A leucine with several arginines nearby marks this site on the target, a haloacid dehalogenase-like hydrolase from Actinomycetota. The binder is a helical minibinder of 64 residues. Every structure and verdict here is a computed view of the interface, not a laboratory measurement.

Target sequence: MTEAIHIPDVQLVLWDIDGTLVNTAGQGRAAFMQAFEAVLGRPPVLDDVPMAGRTDYAISLDLLRRNGVSQPEELLPRMFEELSTALWQRRDLMAERGHPQPGVREALIEIGGLPRVLQSLVTGNIEPNARMKLAAFGLDRLVDIDIGGYGSGHGARSELVGVARRKALAKHTVRVRAADTILVGDTPLDVDAARAAGARIVAVATGPYTAEELERARPDTVLEDLSDVDALLTALGLDGTGL

Starting binder: PDRNYSFEELMEMLEEVKNSDLSLEERKEMADFMVIAGKKIKDEKEKAELASALLAYFDELDAQ

Co-folded model of the target and the binder:
Amino acid sequence: MTEAIHIPDVQLVLWDIDGTLVNTAGQGRAAFMQAFEAVLGRPPVLDDVPMAGRTDYAISLDLLRRNGVSQPEELLPRMFEELSTALWQRRDLMAERGHPQPGVREALIEIGGLPRVLQSLVTGNIEPNARMKLAAFGLDRLVDIDIGGYGSGHGARSELVGVARRKALAKHTVRVRAADTILVGDTPLDVDAARAAGARIVAVATGPYTAEELERARPDTVLEDLSDVDALLTALGLDGTGL
Amino acid sequence: PDRNYSFEELMEMLEEVKNSDLSLEERKEMADFMVIAGKKIKDEKEKAELASALLAYFDELDAQ
Repeated sequence: MTEAIHIPDVQLVLWDIDGTLVNTAGQGRAAFMQAFEAVLGRPPVLDDVPMAGRTDYAISLDLLRRNGVSQPEELLPRMFEELSTALWQRRDLMAERGHPQPGVREALIEIGGLPRVLQSLVTGNIEPNARMKLAAFGLDRLVDIDIGGYGSGHGARSELVGVARRKALAKHTVRVRAADTILVGDTPLDVDAARAAGARIVAVATGPYTAEELERARPDTVLEDLSDVDALLTALGLDGTGL
Repeated sequence: PDRNYSFEELMEMLEEVKNSDLSLEERKEMADFMVIAGKKIKDEKEKAELASALLAYFDELDAQ
């Protein structure tokens, strides 16, 4: 009898970027508006289009539709090219005026030292912009960007969780159970995405929503910010696990 | 594990396992085997598709 083949189980922490890991001082939104203007050849009409917690795909379609484009999907490749170009042009201003959220670097380093834990991203950003936002604050080498879920497709945010789990299996030959997947995000949409994916969710009140607003979405935990690494590890279930 | 399996062979194997009388543990062992065998597939699209199917199956098994 040969010994059974066993794929190791690991935990996967999936971070949102904007409002959770970094504050871009508005450069993400500015890059969006610049890209949109380049695609349309005119300034966009902005009627309180919500961006927080949404994918670049969904925001781009919403903006294009609100601005009279009848088949906006045809413009998405151009939109994403312009979006990555726009953020690249703004990268120094973003690094100068933005900041990592409190405690983020220390949290990523501490979690990165744990056995059988992987870290990556579930974000509405297209992948080039996710890389740029993390690189602007020296965070890009603290997570495994190769296994992230990014916002260039039509799928719901919850589907990006499955993408990240699949990439972890492919790259690392590790199994990530849905219940061993933990999202960290700052919007009710992050909570919704985690629930739809069967994952856990730690909500942080470092974005546009207060702790009370986040509690209404019923996350597993709400933290004010990431500055208390021990509280974060407890919330993630990583503080004394059988790692 | 001793030979290279094609994408089509591994997908057929997965369907056979799903329709089998195997125990939960045996199903998990077969799924783990297919993960390892699938890493040898050279076509990246096929490799990704198999990984997605196996992950969905692991989720099914965990729900039982």

Initially, the binder's second helix lies against target I5, I7 and L169, while its third faces target R165, R166, R175 and R177. Edits are always made to the binder, starting from the baseline, the best design so far.

## Variant 1

Do L to V at position 24, D to S at 32, A to P at 37 and F to Y at 58 make the binder less effective?

Prediction: Yes, far less effective. Binder D32 originally touches target I5, H6 and I7, and binder F58 meets target R175, but the variant cannot be placed reliably. Proline may disrupt the second helix, though no edit is isolated.

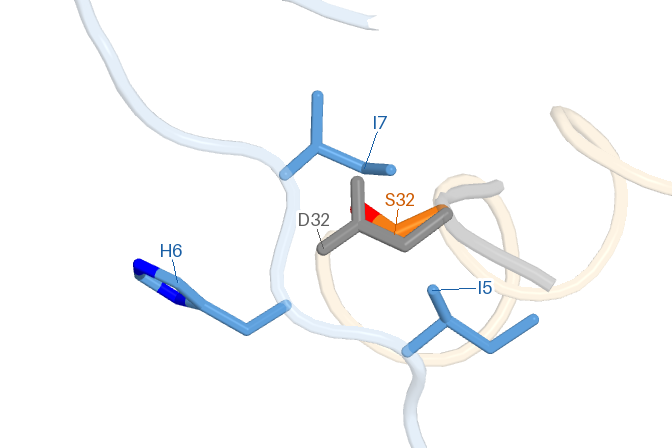
D to S at position 32 near target I5, H6 and I7, with the old side chain gray, the new one orange and target residues blue. Only one of the repeated predictions is pictured each time, with dashes for its possible hydrogen bonds; a bond that most other predictions lack is treated as absent in the text.

## Variant 2

Is the variant with D to S at position 32 and A to L at 48 an upgrade or a downgrade?

Prediction: A large upgrade. Serine stays against target I5 and H6 but loses aspartate's hydrogen bond to the I7 backbone. On the third helix, alanine only grazes target R166, whereas leucine rests on K167. Less buried charge and more nonpolar contact may both help. Both edits enter the baseline.

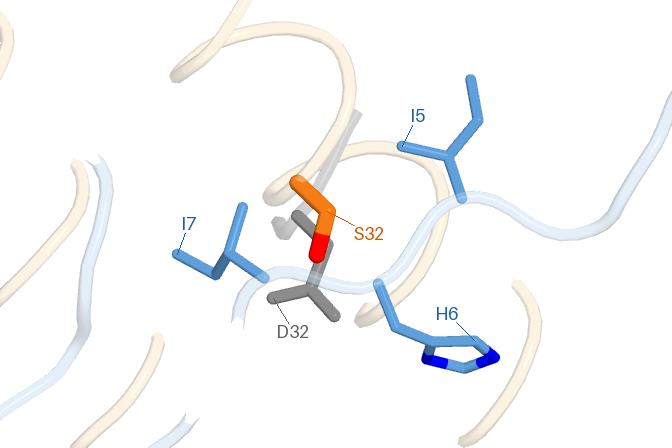
D to S at position 32, beside target I5, H6 and I7.

## Variant 3

Is it correct that the variant with V to E at position 35 and K to R at 47 outperforms the baseline?

Prediction: Incorrect; it underperforms badly, with no dependable placement. In the baseline, binder V35 nestles against target I7, L169 and T173, and binder K47 touches target A170. Putting a charge into valine's largely nonpolar surroundings is the likelier problem.

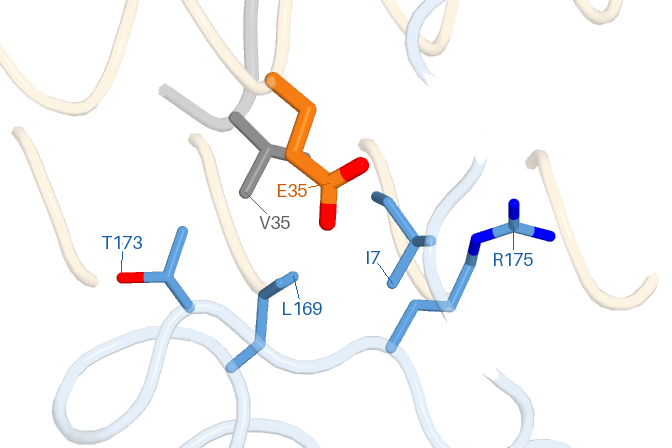
V to E at position 35, among target I7, L169, T173 and R175.

## Variant 4

Do E to I at position 29, S to A at 32 and V to F at 35 weaken binding?

Prediction: Yes, greatly, and the binder's position becomes uncertain. The original second-helix residues cover target A4 through I7, plus L169 and T173. Phenylalanine may overfill valine's space, although losing the serine hydroxyl could also matter.

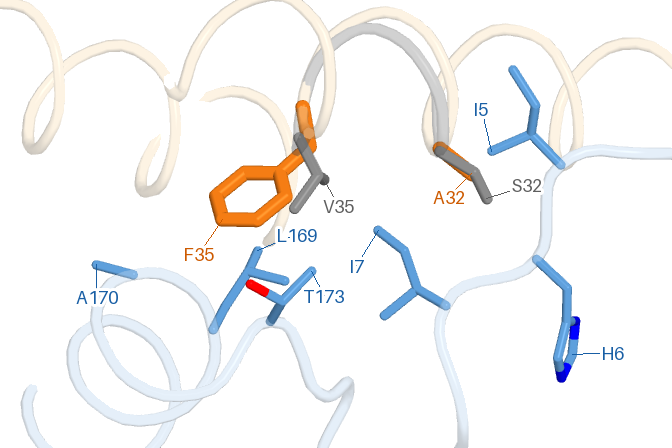
V to F at position 35 and S to A at 32, near target I5, I7 and L169.

## Variant 5

Do F to D at position 33, L to F at 48, A to G at 51 and D to N at 59 amount to an upgrade or a downgrade?

Prediction: A large downgrade, leaving no trustworthy complex. The edits remove the binder ring lying on target I5 and the charge paired with target R165, while glycine tends to loosen helices. Any of these could contribute.

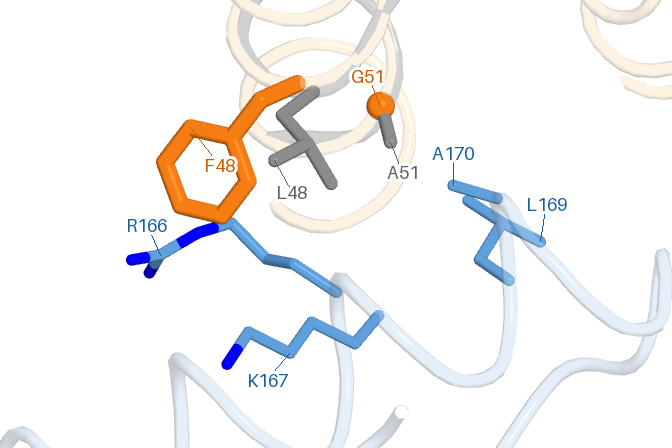
L to F at position 48 and A to G at 51, overlaid on the earlier pose near target R166, K167 and A170.

## Variant 6

Does the variant with K to I at position 47 and D to E at 59 outperform the baseline?

Prediction: Yes, it does. Binder position 47 still touches target A170, and glutamate preserves the salt bridge to target R165. Binder L48 and A51 settle against target R166, while contacts from binder V35 to target T173 and binder F58 to target I7 lapse. Glutamate's extra reach may let the third helix sit differently, but the edits are not separated. Both carry forward.

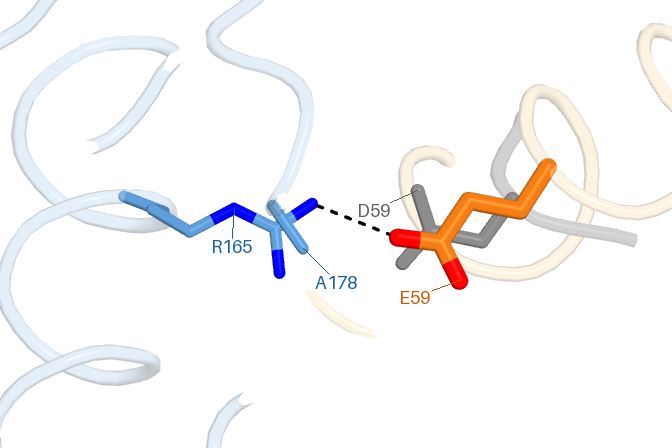
D to E at position 59, with target R165 and A178.

## Variant 7

Do K to S at position 39 and E to W at 59 render the binder less effective?

Prediction: Yes, much less, and no convincing arrangement emerges. Binder K39 had a hydrogen bond to target T173, and binder E59 a salt bridge to target R165. Serine is probably too short for the first, and uncharged tryptophan cannot form the second.

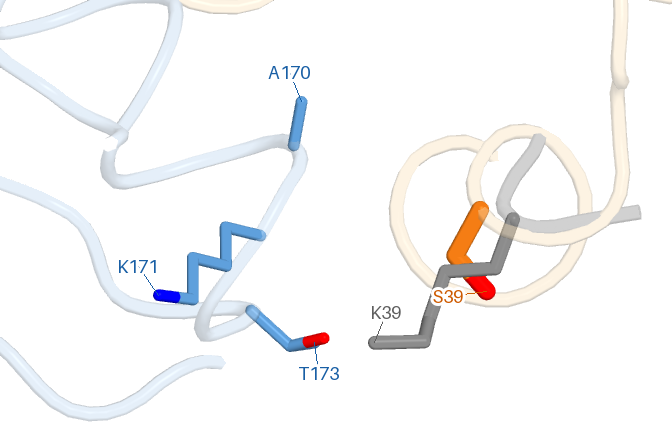
K to S at position 39, overlaid on the earlier pose near target A170, K171 and T173.

## Variant 8

Is combining E to V at position 29, S to W at 32 and A to Q at 51 an upgrade or a downgrade?

Prediction: A steep downgrade, with the docking unresolved. Tryptophan may crowd target I5, H6 and I7, where serine fits. Glutamine also brings a polar amide to where alanine meets target R166 and L169.

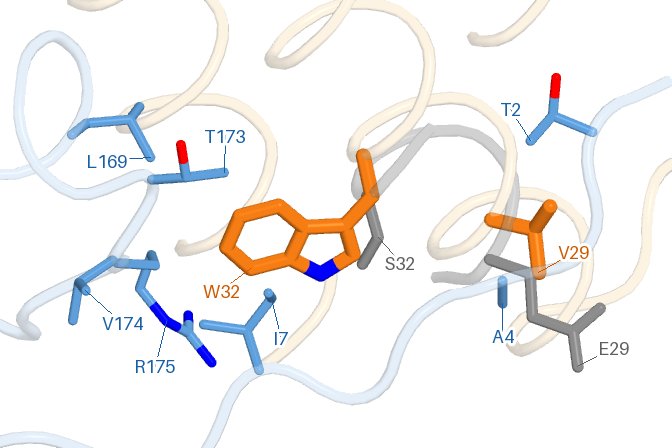
S to W at position 32 and E to V at 29, with target A4, I7 and R175.

## Variant 9

Is it correct that D to N at position 21, K to Y at 28, S to E at 52 and F to W at 58 together beat the baseline?

Prediction: Correct; the variant outperforms it. Tryptophan keeps phenylalanine's contact with target R175 and also reaches I7 and L169, plausibly covering the nonpolar patch better. Binder E52 leans on target R166 as serine did, binder Y28 just brushes target R175, and binder loop position 21 makes no lasting contact. Credit cannot be divided, and all four edits are kept.

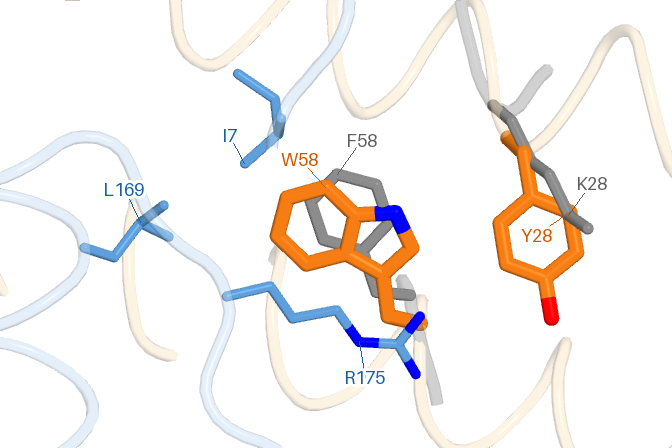
F to W at position 58 and K to Y at 28, with target I7, L169 and R175.

## Variant 10

Do P to F at position 1, L to F at 55 and D to W at 62 impair binding?

Prediction: Yes, severely, leaving no reliable fit. Baseline L55 sits against target R165, R166 and L169, where a rigid ring may fit poorly. Replacing binder D62 also removes the acid that pairs with target R175 and R177.

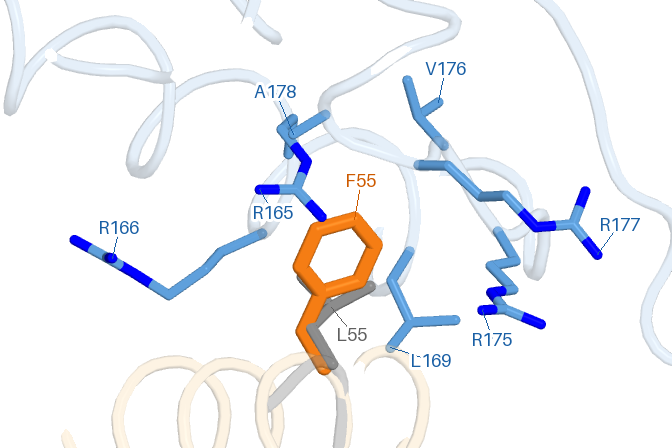
L to F at position 55, overlaid on the earlier pose near target R165, R166 and L169.

## Variant 11

Are D to M at position 2, S to F at 32, A to D at 51 and E to W at 59 jointly an upgrade or a downgrade?

Prediction: A large downgrade, without a credible binding position. Suspects include added bulk against target I5, a charge beside target L169 and removal of the acid facing target R165.

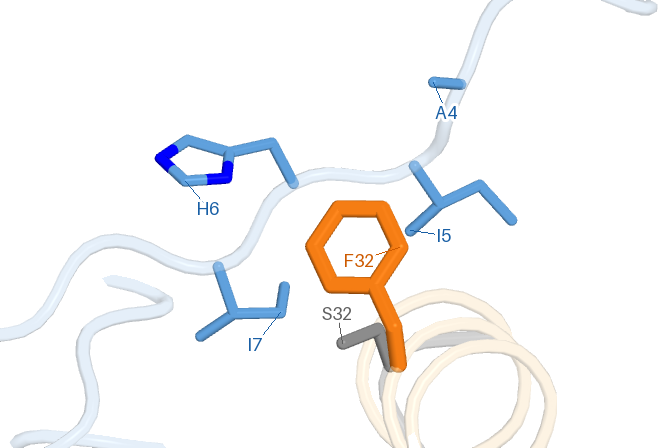
S to F at position 32, overlaid on the earlier pose near target A4 through I7.

## Variant 12

Does the variant with E to Y at position 44 and I to K at 47 outperform the baseline?

Prediction: No; performance is on par. Tyrosine gains a glancing contact with target K167, and lysine, like isoleucine, only skims target A170. Binder E52 gains a salt bridge to target R166 while binder K39 loses its hydrogen bond to target T173, perhaps an even trade. The baseline stands.

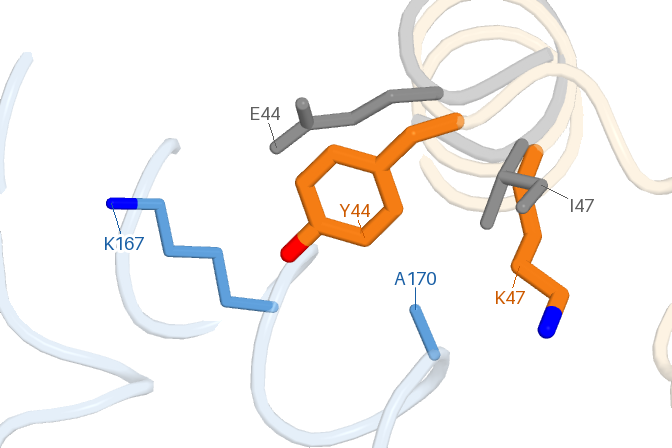
I to K at position 47 and E to Y at 44, with target K167 and A170.

## Variant 13

Do P to R at position 1 and S to L at 32 make the binder less effective?

Prediction: Yes, far less effective. Binder position 32 shifts from target I5 to I7, and binder E29 now meets I5. Position 1 has no stable contact before or after, so leucine's bulk is the likelier cause, though the contacts hardly explain so large a loss.

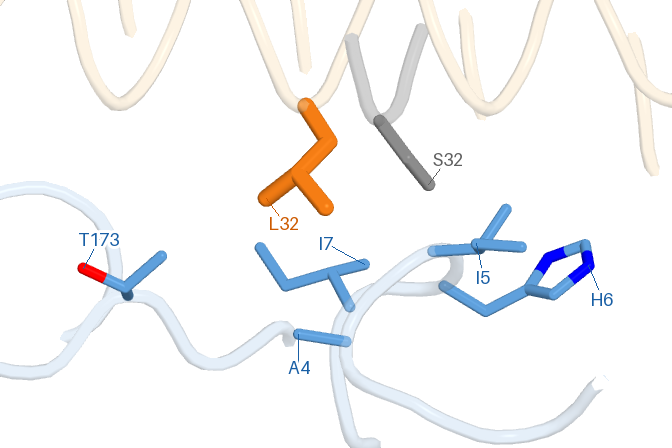
S to L at position 32, near target I5, H6 and I7.

## Variant 14

Is the variant with P to E at position 1 and F to Y at 33 an upgrade or a downgrade?

Prediction: Neither; a sideways move. Either ring lies on target I5, suggesting the hydroxyl adds little, and binder position 1 remains unengaged. Binder K39 gains contact with target T173, but neither edit is kept.

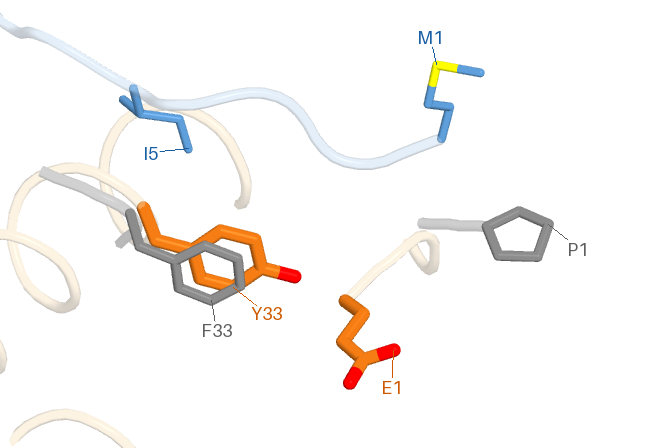
F to Y at position 33 and P to E at 1, with target M1 and I5.

## Variant 15

Is it correct that E to A at position 12, E to Y at 44 and A to Y at 51 together beat the baseline?

Prediction: Correct; the variant outperforms it. Binder Y51 covers target L169 and A170, where alanine met R166 and L169. Binder Y44 newly reaches A170, while binder A12 stays outside the interface. Binder K39 adds a hydrogen bond to the target L169 backbone, and binder E52 a salt bridge to target R166. Broader aromatic coverage may explain the gain, though no edit is tested alone. All three are kept.

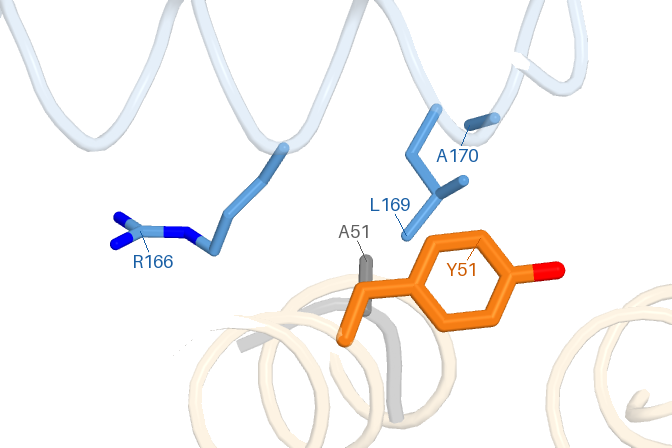
A to Y at position 51, with target R166, L169 and A170.

## What the target wants

Variant 15 is the best design, predicted to bind far better than the start.

Final binder: PDRNYSFEELMAMLEEVKNSNLSLEERYEMASFMVIAGKKIKDYKEILELYEALLAYWEELDAQ

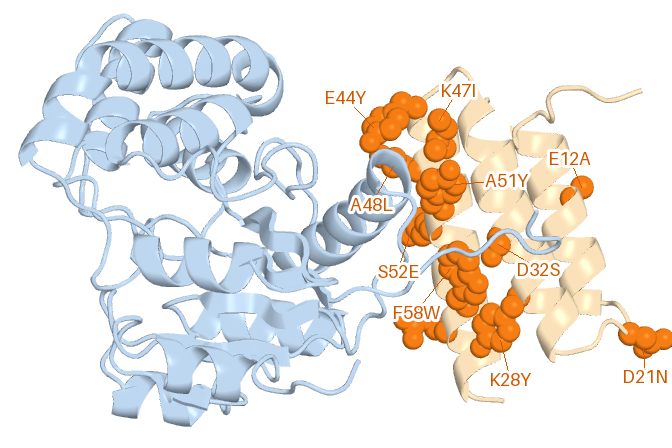
The final complex, with the target pale blue, the binder pale orange and side chains that differ from the start as orange spheres.

The predictions favor a nonpolar center over target I7, L169 and A170, built from binder V35, L55 and aromatic rings at 51 and 58. Binder Y44 and L48 extend it along the target helix, and either phenylalanine or tyrosine at binder position 33 suits target I5.

Around this center, they favor acids facing the target's arginines: binder E52 with R166, E59 with R165, and D62 with R175 and R177. They also favor a small serine at binder position 32 and a long hydrogen-bond donor at 39, reaching target T173 and the nearby backbone.

They disfavor bulk at binder position 32, charge or a large ring at 35, proline within the second helix and loss of the acids at 59 or 62. Because every variant combines edits, each of these preferences remains an inference.